Side-chain choices for a minibinder against a DUF4440 protein

The binding site on the DUF4440 domain-containing protein from a Gemmatimonadaceae bacterium mixes hydrophobic side chains with charges of both signs, spread over strands and loops. A binder has to cover the greasy surface without burying those charges unpaired.

Target sequence: MALSRTPLIQRLTRTALASLFVVALSCRGADTDGPDIRGNGLRAATVDADQRAGAYDAALRQAFDVDSMLVLLLDPAILPRNGSFARDAKLGDDVARALVRGGMVRGTCEPAGGDARHAPKCPVAAPGYVVRFSDIYQMQGDTVRLFLSADRFQTTSGVGPGARFSFESGFEIVRQGNTWRVAREGRRIAK

Starting 64-residue minibinder: VRELLEEIEEDADEGVQRAFEESLGDKFDPDYIRRLARAFLLQWDMGNPEEREALIEEFEELVA

The predicted pose of the binder on its target:
């Protein structure tokens, strides 16, 4: 049997699509980055600054060799879940300072302004990575999940293809008393 | 998307990227689609089966 589309149904479909389009455009002002993949069910963990710094430091020590000659710089802007960048949320100053004191991070980049198109200003002096963290999400029990973005940079001297090694990765980290241990590291997904 | 993730595990990243481009390419900027696909892949990689089903539902909502 042939499917029948009457002219009235086509009109209603067009009208509904036009209405949804207008509503979507109006709502874009509230959703600065548009549609996303949020991972429904992810909820921010309730953790203080020392716990946050500890969890982030554990992820850094899992992802990077402590004996590496590469420089790590911190972008304090929180990495959103959907791969777009909202520059309004930042790591606290105390978290950032604790990460620098931990020894894996050389320093902190100057945050970009409110414009998502501006990169942070980083005091780049050697090849390395600018690292950026997501919020910390609560999993079952004492486990949290977080994501790391690592953007490779190189000096102006034309050192090879540093950008080819930019990646993002996820971590599950278990709270054990006053320490954090990486229970699982996700694979590195190329940028 | 589900079939690509189940059938082509070693090439899943490219398959997901293509599925996002094919499904969303007329709606959004290519750079934004790449970021969405990467966000999907990150969360899929870390996800348990329930979280993975939720990610499929989110993708389907984006396409709808």
């Amino acid at each position: 049997m042939a499917l029948s589309r009457t002219p009235l149904i086509q009109r209603l479909t067009r009208t509904a699509l036009a209405s949804l389009f207008v509503v979507a455009l109006s709502c874009r002002g509230a959703d600065t980055d548009g549609p996303d993949i949020r991972g429904n069910g992810l909820r921010a963990a309730t953790v203080d600054a020392d716990q946050r710094a500890g969890a982030y430091d554990a992820a850094l020590r899992q992802a990077f060799d402590v004996d590496s000659m590469l420089v790590l710089l911190l972008d304090p802007a929180i990495l959103p879940r959907n791969g777009s960048f909202a520059r309004d949320a930042k790591l606290g100053d105390d978290v950032a300072r604790a990460l620098v004191r931990g020894g894996m991070v050389r320093g902190t980049c100057e945050p970009a302004g409110g414009d998502a198109r501006h990169a942070p200003k980083c005091p780049v002096a050697a090849p390395g990575y600018v690292v950026r963290f997501s919020d910390i999400y609560q999993m079952q029990g004492d486990t949290v999940r977080l994501f790391l973005s690592a953007d490779r940079f190189q000096t102006t001297s034309g050192v090879g293809p540093g950008a080819r090694f930019s990646f993002e990765s996820g971590f599950e980290i278990v709270r054990q008393g006053n320490t954090w241990r990486v229970a699982r590291e996700g694979r590195r997904i190329a940028k | 998307v589900r079939e690509l993730l189940e059938e082509i595990e070693e090439d899943a990243d490219e398959g997901v990227q293509r599925a996002f481009e094919e499904s969303l390419g007329d709606k959004f900027d290519p750079d934004y689609i790449r970021r969405l696909a990467r966000a999907f892949l990150l969360q899929w990689d870390m996800g348990n089966p329930e979280e993975r089903e939720a990610l499929i539902e989110e993708f389907e909502e984006l396409v709808a």

All structures and outcomes here were computed, and none was checked by experiment. Each round mutated the template, meaning the best design so far. Residues belong to the binder unless marked as the target's.

Round 1 combined L42A, Q43Y and E51M. L42 had rested against target F147, E168, S169 and I189, Q43 had hydrogen-bonded to the backbone of target I37 and G39, and E51 had paired with target R145. Introducing these mutations sharply lowered predicted affinity, and they were discarded. No reliable pose emerged. Losing leucine's bulk or the salt bridge could have been responsible, as could crowding by tyrosine.

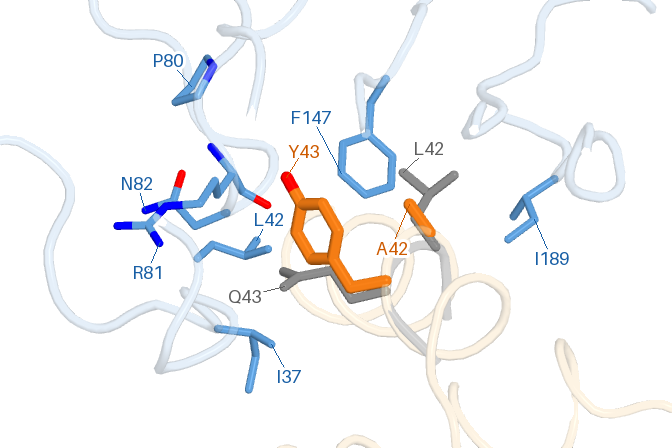
Q43Y and L42A overlaid on the earlier pose near target I37, R81, F147 and I189, with old side chains gray, new ones orange and target residues blue. Each close-up shows one of several predicted models, with close polar atoms joined by dashes; some don't hold up in repeat predictions, and the text doesn't count them.

Round 2 tried L36M and F59L. Both original residues had grazed target I37, and L36 also target P35, D36 and N82. When these entered the template, predicted binding was essentially unchanged, so neither was kept. M36 leaned on target D36, while L59 stayed marginal. Hydrophobic swaps at the fringe probably altered little.

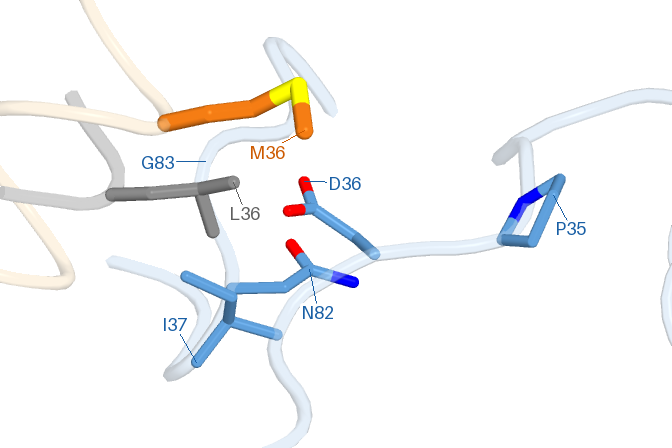
L36M beside target P35, D36, I37 and N82.

Round 3 paired N48D with E58R. N48 had no lasting contact, whereas E58 had hydrogen-bonded to the backbone of target R38, G39 and N40. With both mutations, the modelled binder gripped about as well, and the template stood. The pose shifted and R58 only brushed target D36 and N40, suggesting that the glutamate's bonds were dispensable.

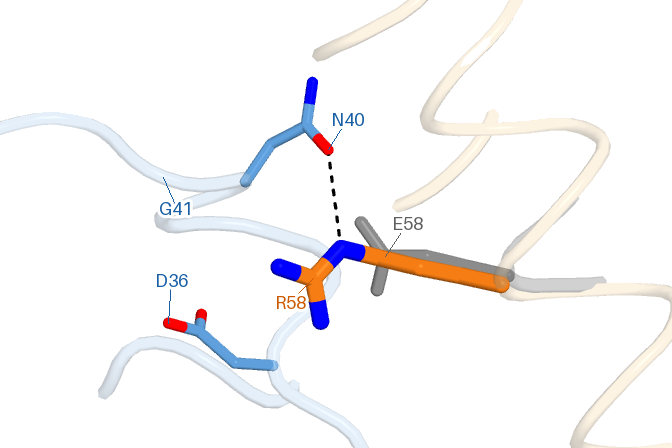
E58R near target D36, N40 and G41, with the old binder overlaid on the new pose.

Round 4 made R38K, A39P and M46E. R38 had formed a salt bridge with target E168, A39 had touched target N82, and M46 had nestled among target R145, F147, G170, F171, E172 and R184. As a result, much predicted affinity was lost, and the set was dropped. The binder could not be placed reliably. Proline may have disrupted the second helix, and glutamate may have been costly to bury.

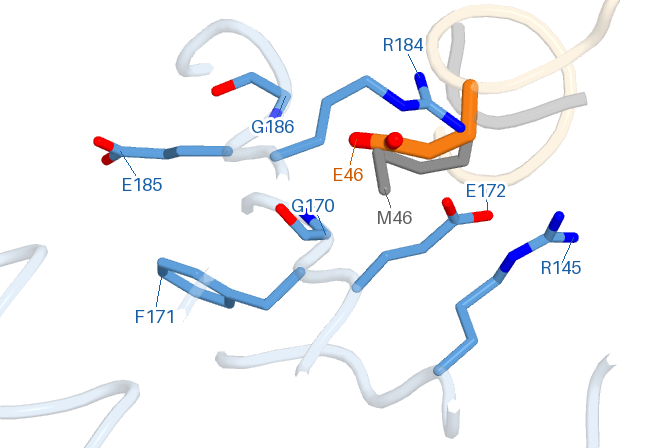
M46E overlaid on the earlier pose among target R145, F171, E172 and R184.

Round 5 brought R38Q and Q43D. R38 had paired with target E168 but lain near the positive target K191, and Q43 had bonded to target loop backbone. Introducing the pair raised predicted affinity, making this the template. In a shifted pose, Q38 hydrogen-bonded to target E168 and the backbone of target A190, D43 formed a salt bridge with target R81, and L55 met target N40. The new charge pair or reduced repulsion could explain the gain.

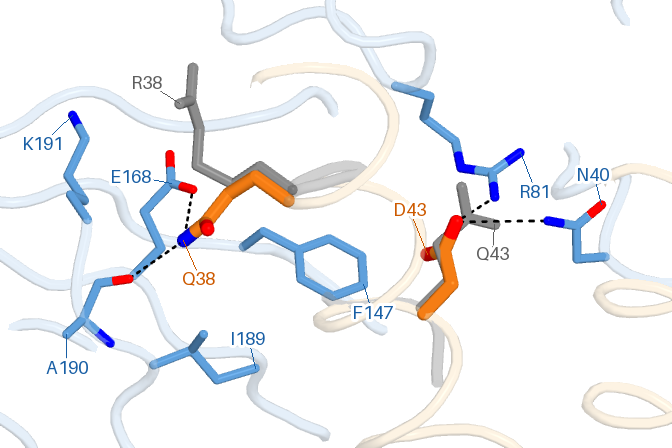
R38Q and Q43D near target R81, E168, A190 and K191, with the old binder overlaid on the new pose.

Round 6 tested D45S and E60Q. D45 had held target R187 through a salt bridge and a bond to its backbone, and E60 had touched target I9. When these were introduced, predicted binding weakened, and the template stayed. The binder moved, S45 only skimmed target R187, and Q60 had no stable partner. Losing the aspartate's charge seemed the likelier cause.

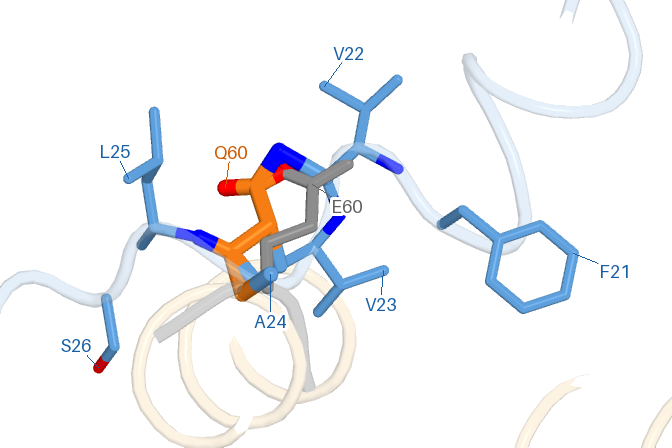
E60Q near target F21 through S26, with the old binder overlaid on the new pose.

Round 7 combined Y32Q, A39N and E58H. Y32 had lain on target G83 and S84, A39 had grazed target R81 and G83, and E58 by now lacked a steady contact. With these mutations, the binder was predicted to grip better and became the template. It resettled with Q32 on target F85, H58 on target G39 and R35 on target P80. N39 hydrogen-bonded to target R81 and the backbone of target P80. Those bonds, impossible for an alanine side chain, plausibly helped, though no mutation was isolated.

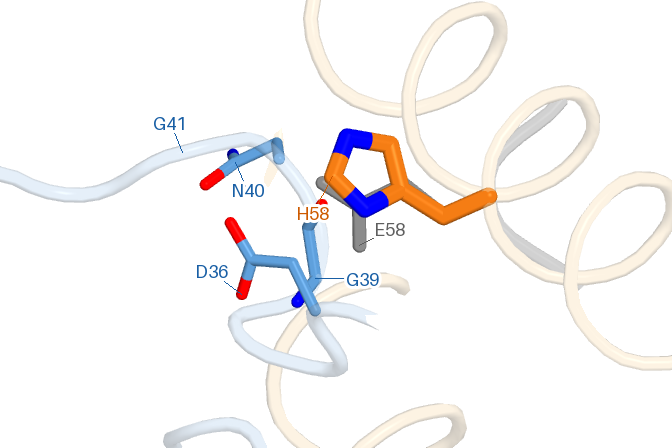
E58H near target D36, G39 and N40, with the old binder overlaid on the new pose.

Round 8 made R35E and Q38R. R35 had stretched across target L79, P80 and F85 and paired with target E168, while Q38 had bonded to target E168 and A190. Predicted affinity was lost as a result, and both were rejected. E35 scarcely reached target P80, and N39 lost its bond there. R38 paired with target E168 but approached target K191. A negative charge at position 35 probably suited the nearby target glutamate poorly.

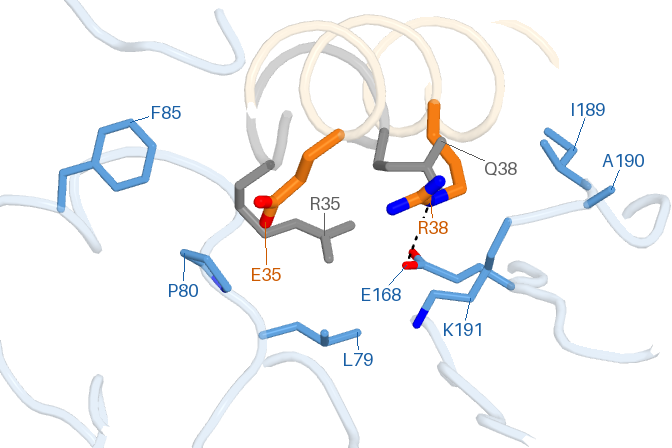
Q38R and R35E with target P80, F85, E168 and K191.

Round 9 coupled Q38R with L55A, replacing the glutamine bonded to target E168 and A190 and the leucine resting on target N40. Introducing them kept predicted affinity about level, and the template was retained. R38 lay against target K191, A55 grazed target N40, and M46 slipped off target F147. Arginine at 38 thus appeared tolerable, hinting that D43 had mattered more in round 5.

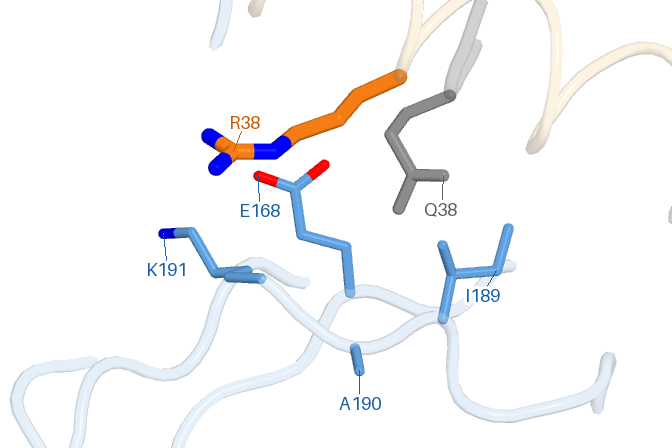
Q38R beside target E168, I189, A190 and K191.

Round 10 tried D11E and A37S, at positions lacking persistent target contacts. When they were added, modelled binding hardly changed, and neither was adopted. Although the pose moved, neither new side chain engaged the target, which probably explained the indifference.

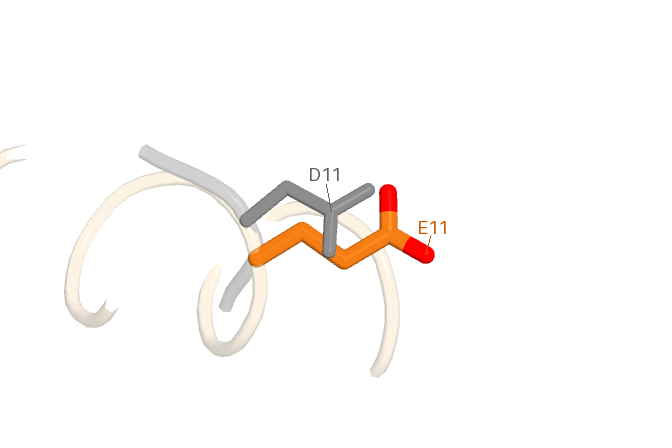
D11E, with no target residue close enough to draw.

Round 11 joined K27R, Q38R and N39A. K27 had no regular partner, Q38 had bonded to target E168 and A190, and N39 to target P80 and R81. With these mutations, the modelled grip was worse, so the template held. A39 lost the asparagine's bonds, and R38 paired with target E168 while R35 ceased to. The shifted pose also paired D43 with the target's R38. Since Q38R had been tolerated in round 9, removing N39 was the stronger suspect.

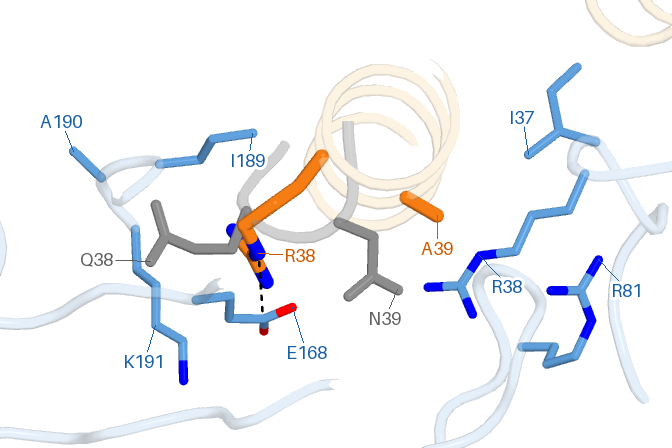
Binder mutations Q38R and N39A with target I37, R38, R81, E168 and K191.

Round 12 combined A37S and L55A. Only L55 had made a steady contact, with target N40. Predicted affinity was neither gained nor lost, leaving the template in place. A55 let go of the target, while R34 bonded to the backbone of target K191. Together with round 9, this suggested that L55 contributed little.

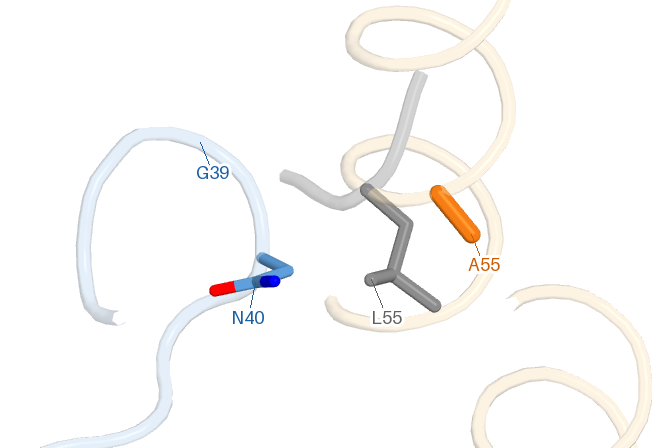
L55A near target G39 and N40.

Round 13 made F28R, N39G and M46Q. F28 had brushed target P35, N39 had bonded to target P80 and R81, and M46 had covered the strands around target F147 and F171. Introducing the set greatly lowered predicted affinity, and it was discarded. No dependable pose remained to explain why. Glycine may have loosened the helix, and glutamine, like glutamate earlier, may have been too polar to replace methionine.

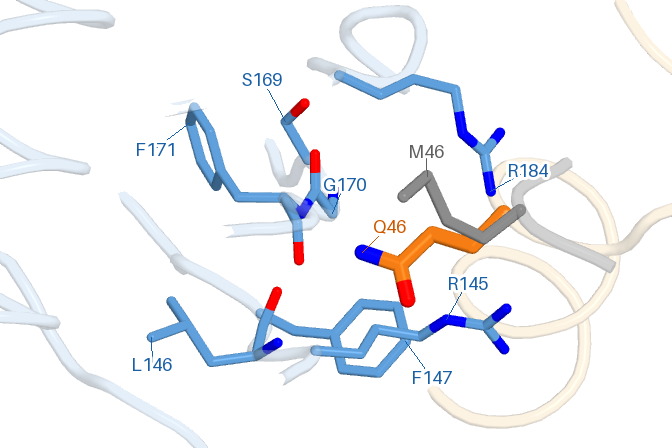
M46Q overlaid on the earlier pose among target R145, F147, F171 and R184.

Round 14 paired D26A with L36T. D26 had no stable contact, and L36 had leaned on target F85. When both were introduced, computed binding weakened, and neither was kept. T36 sat instead by target P35, I37 and N82, and Q32 and R35 also left target F85. The small, beta-branched threonine may have failed to support that cluster.

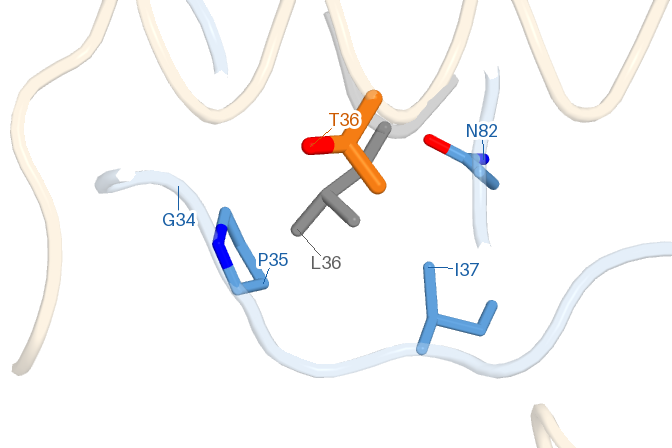
L36T near target P35, I37 and N82, with the old binder overlaid on the new pose.

Round 15 tested L36I and L41F, whose leucines had contacted target F85 and I189, respectively. With these mutations, the binder was predicted to grip far worse, and they were rejected. I36 disengaged, F41 only grazed target I189, and the links from D13 to target R187, Q38 to target E168 and the M46 backbone to target R145 broke. Both replacements were hydrophobic, so shape was the likely problem.

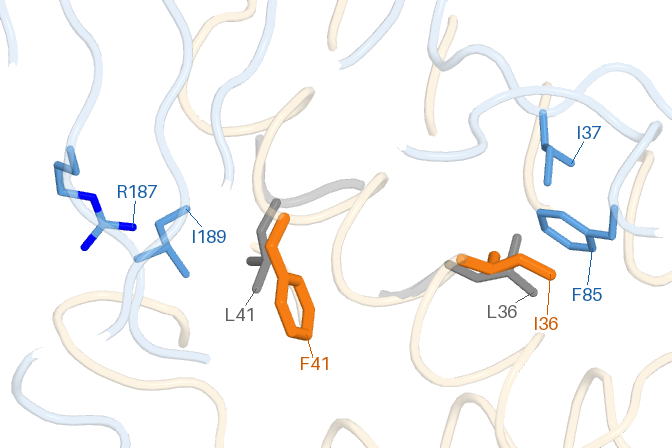
L36I and L41F with target I37, F85, R187 and I189.

The best design overall came from round 7 and carried Y32Q, R38Q, A39N, Q43D and E58H, with a confidently predicted interface.

Final sequence: VRELLEEIEEDADEGVQRAFEESLGDKFDPDQIRRLAQNFLLDWDMGNPEEREALIEHFEELVA

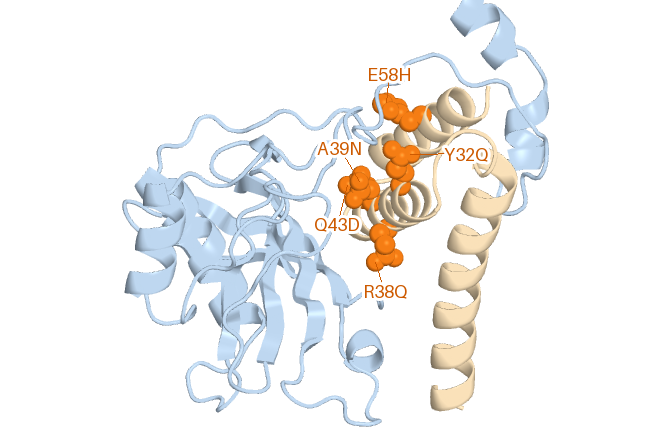
The final complex, with the target pale blue, the binder pale orange and side chains that differ from the start as orange spheres.

The predictions favored an interface carried by the binder's second helix. Its hydrophobic anchors were M46 and L42 on the strands around target F147, L41 on target I189, and L36 on target F85. Around them, the preferred side chains matched polar partners: aspartates at 43 and 45 for target R81 and R187, arginine at 35 for target E168, and asparagine at 39 for target P80 and R81. D13 and E51 added flanking salt bridges, while positions 38, 55 and 58 appeared more forgiving. Mutations always came in groups, so individual preferences remained inferences. On that evidence, the changes to avoid were polar residues at 46, truncation at 39, 42 or 45, charge reversal at 35, beta-branching at 36, an aromatic at 41, and proline or glycine within this helix.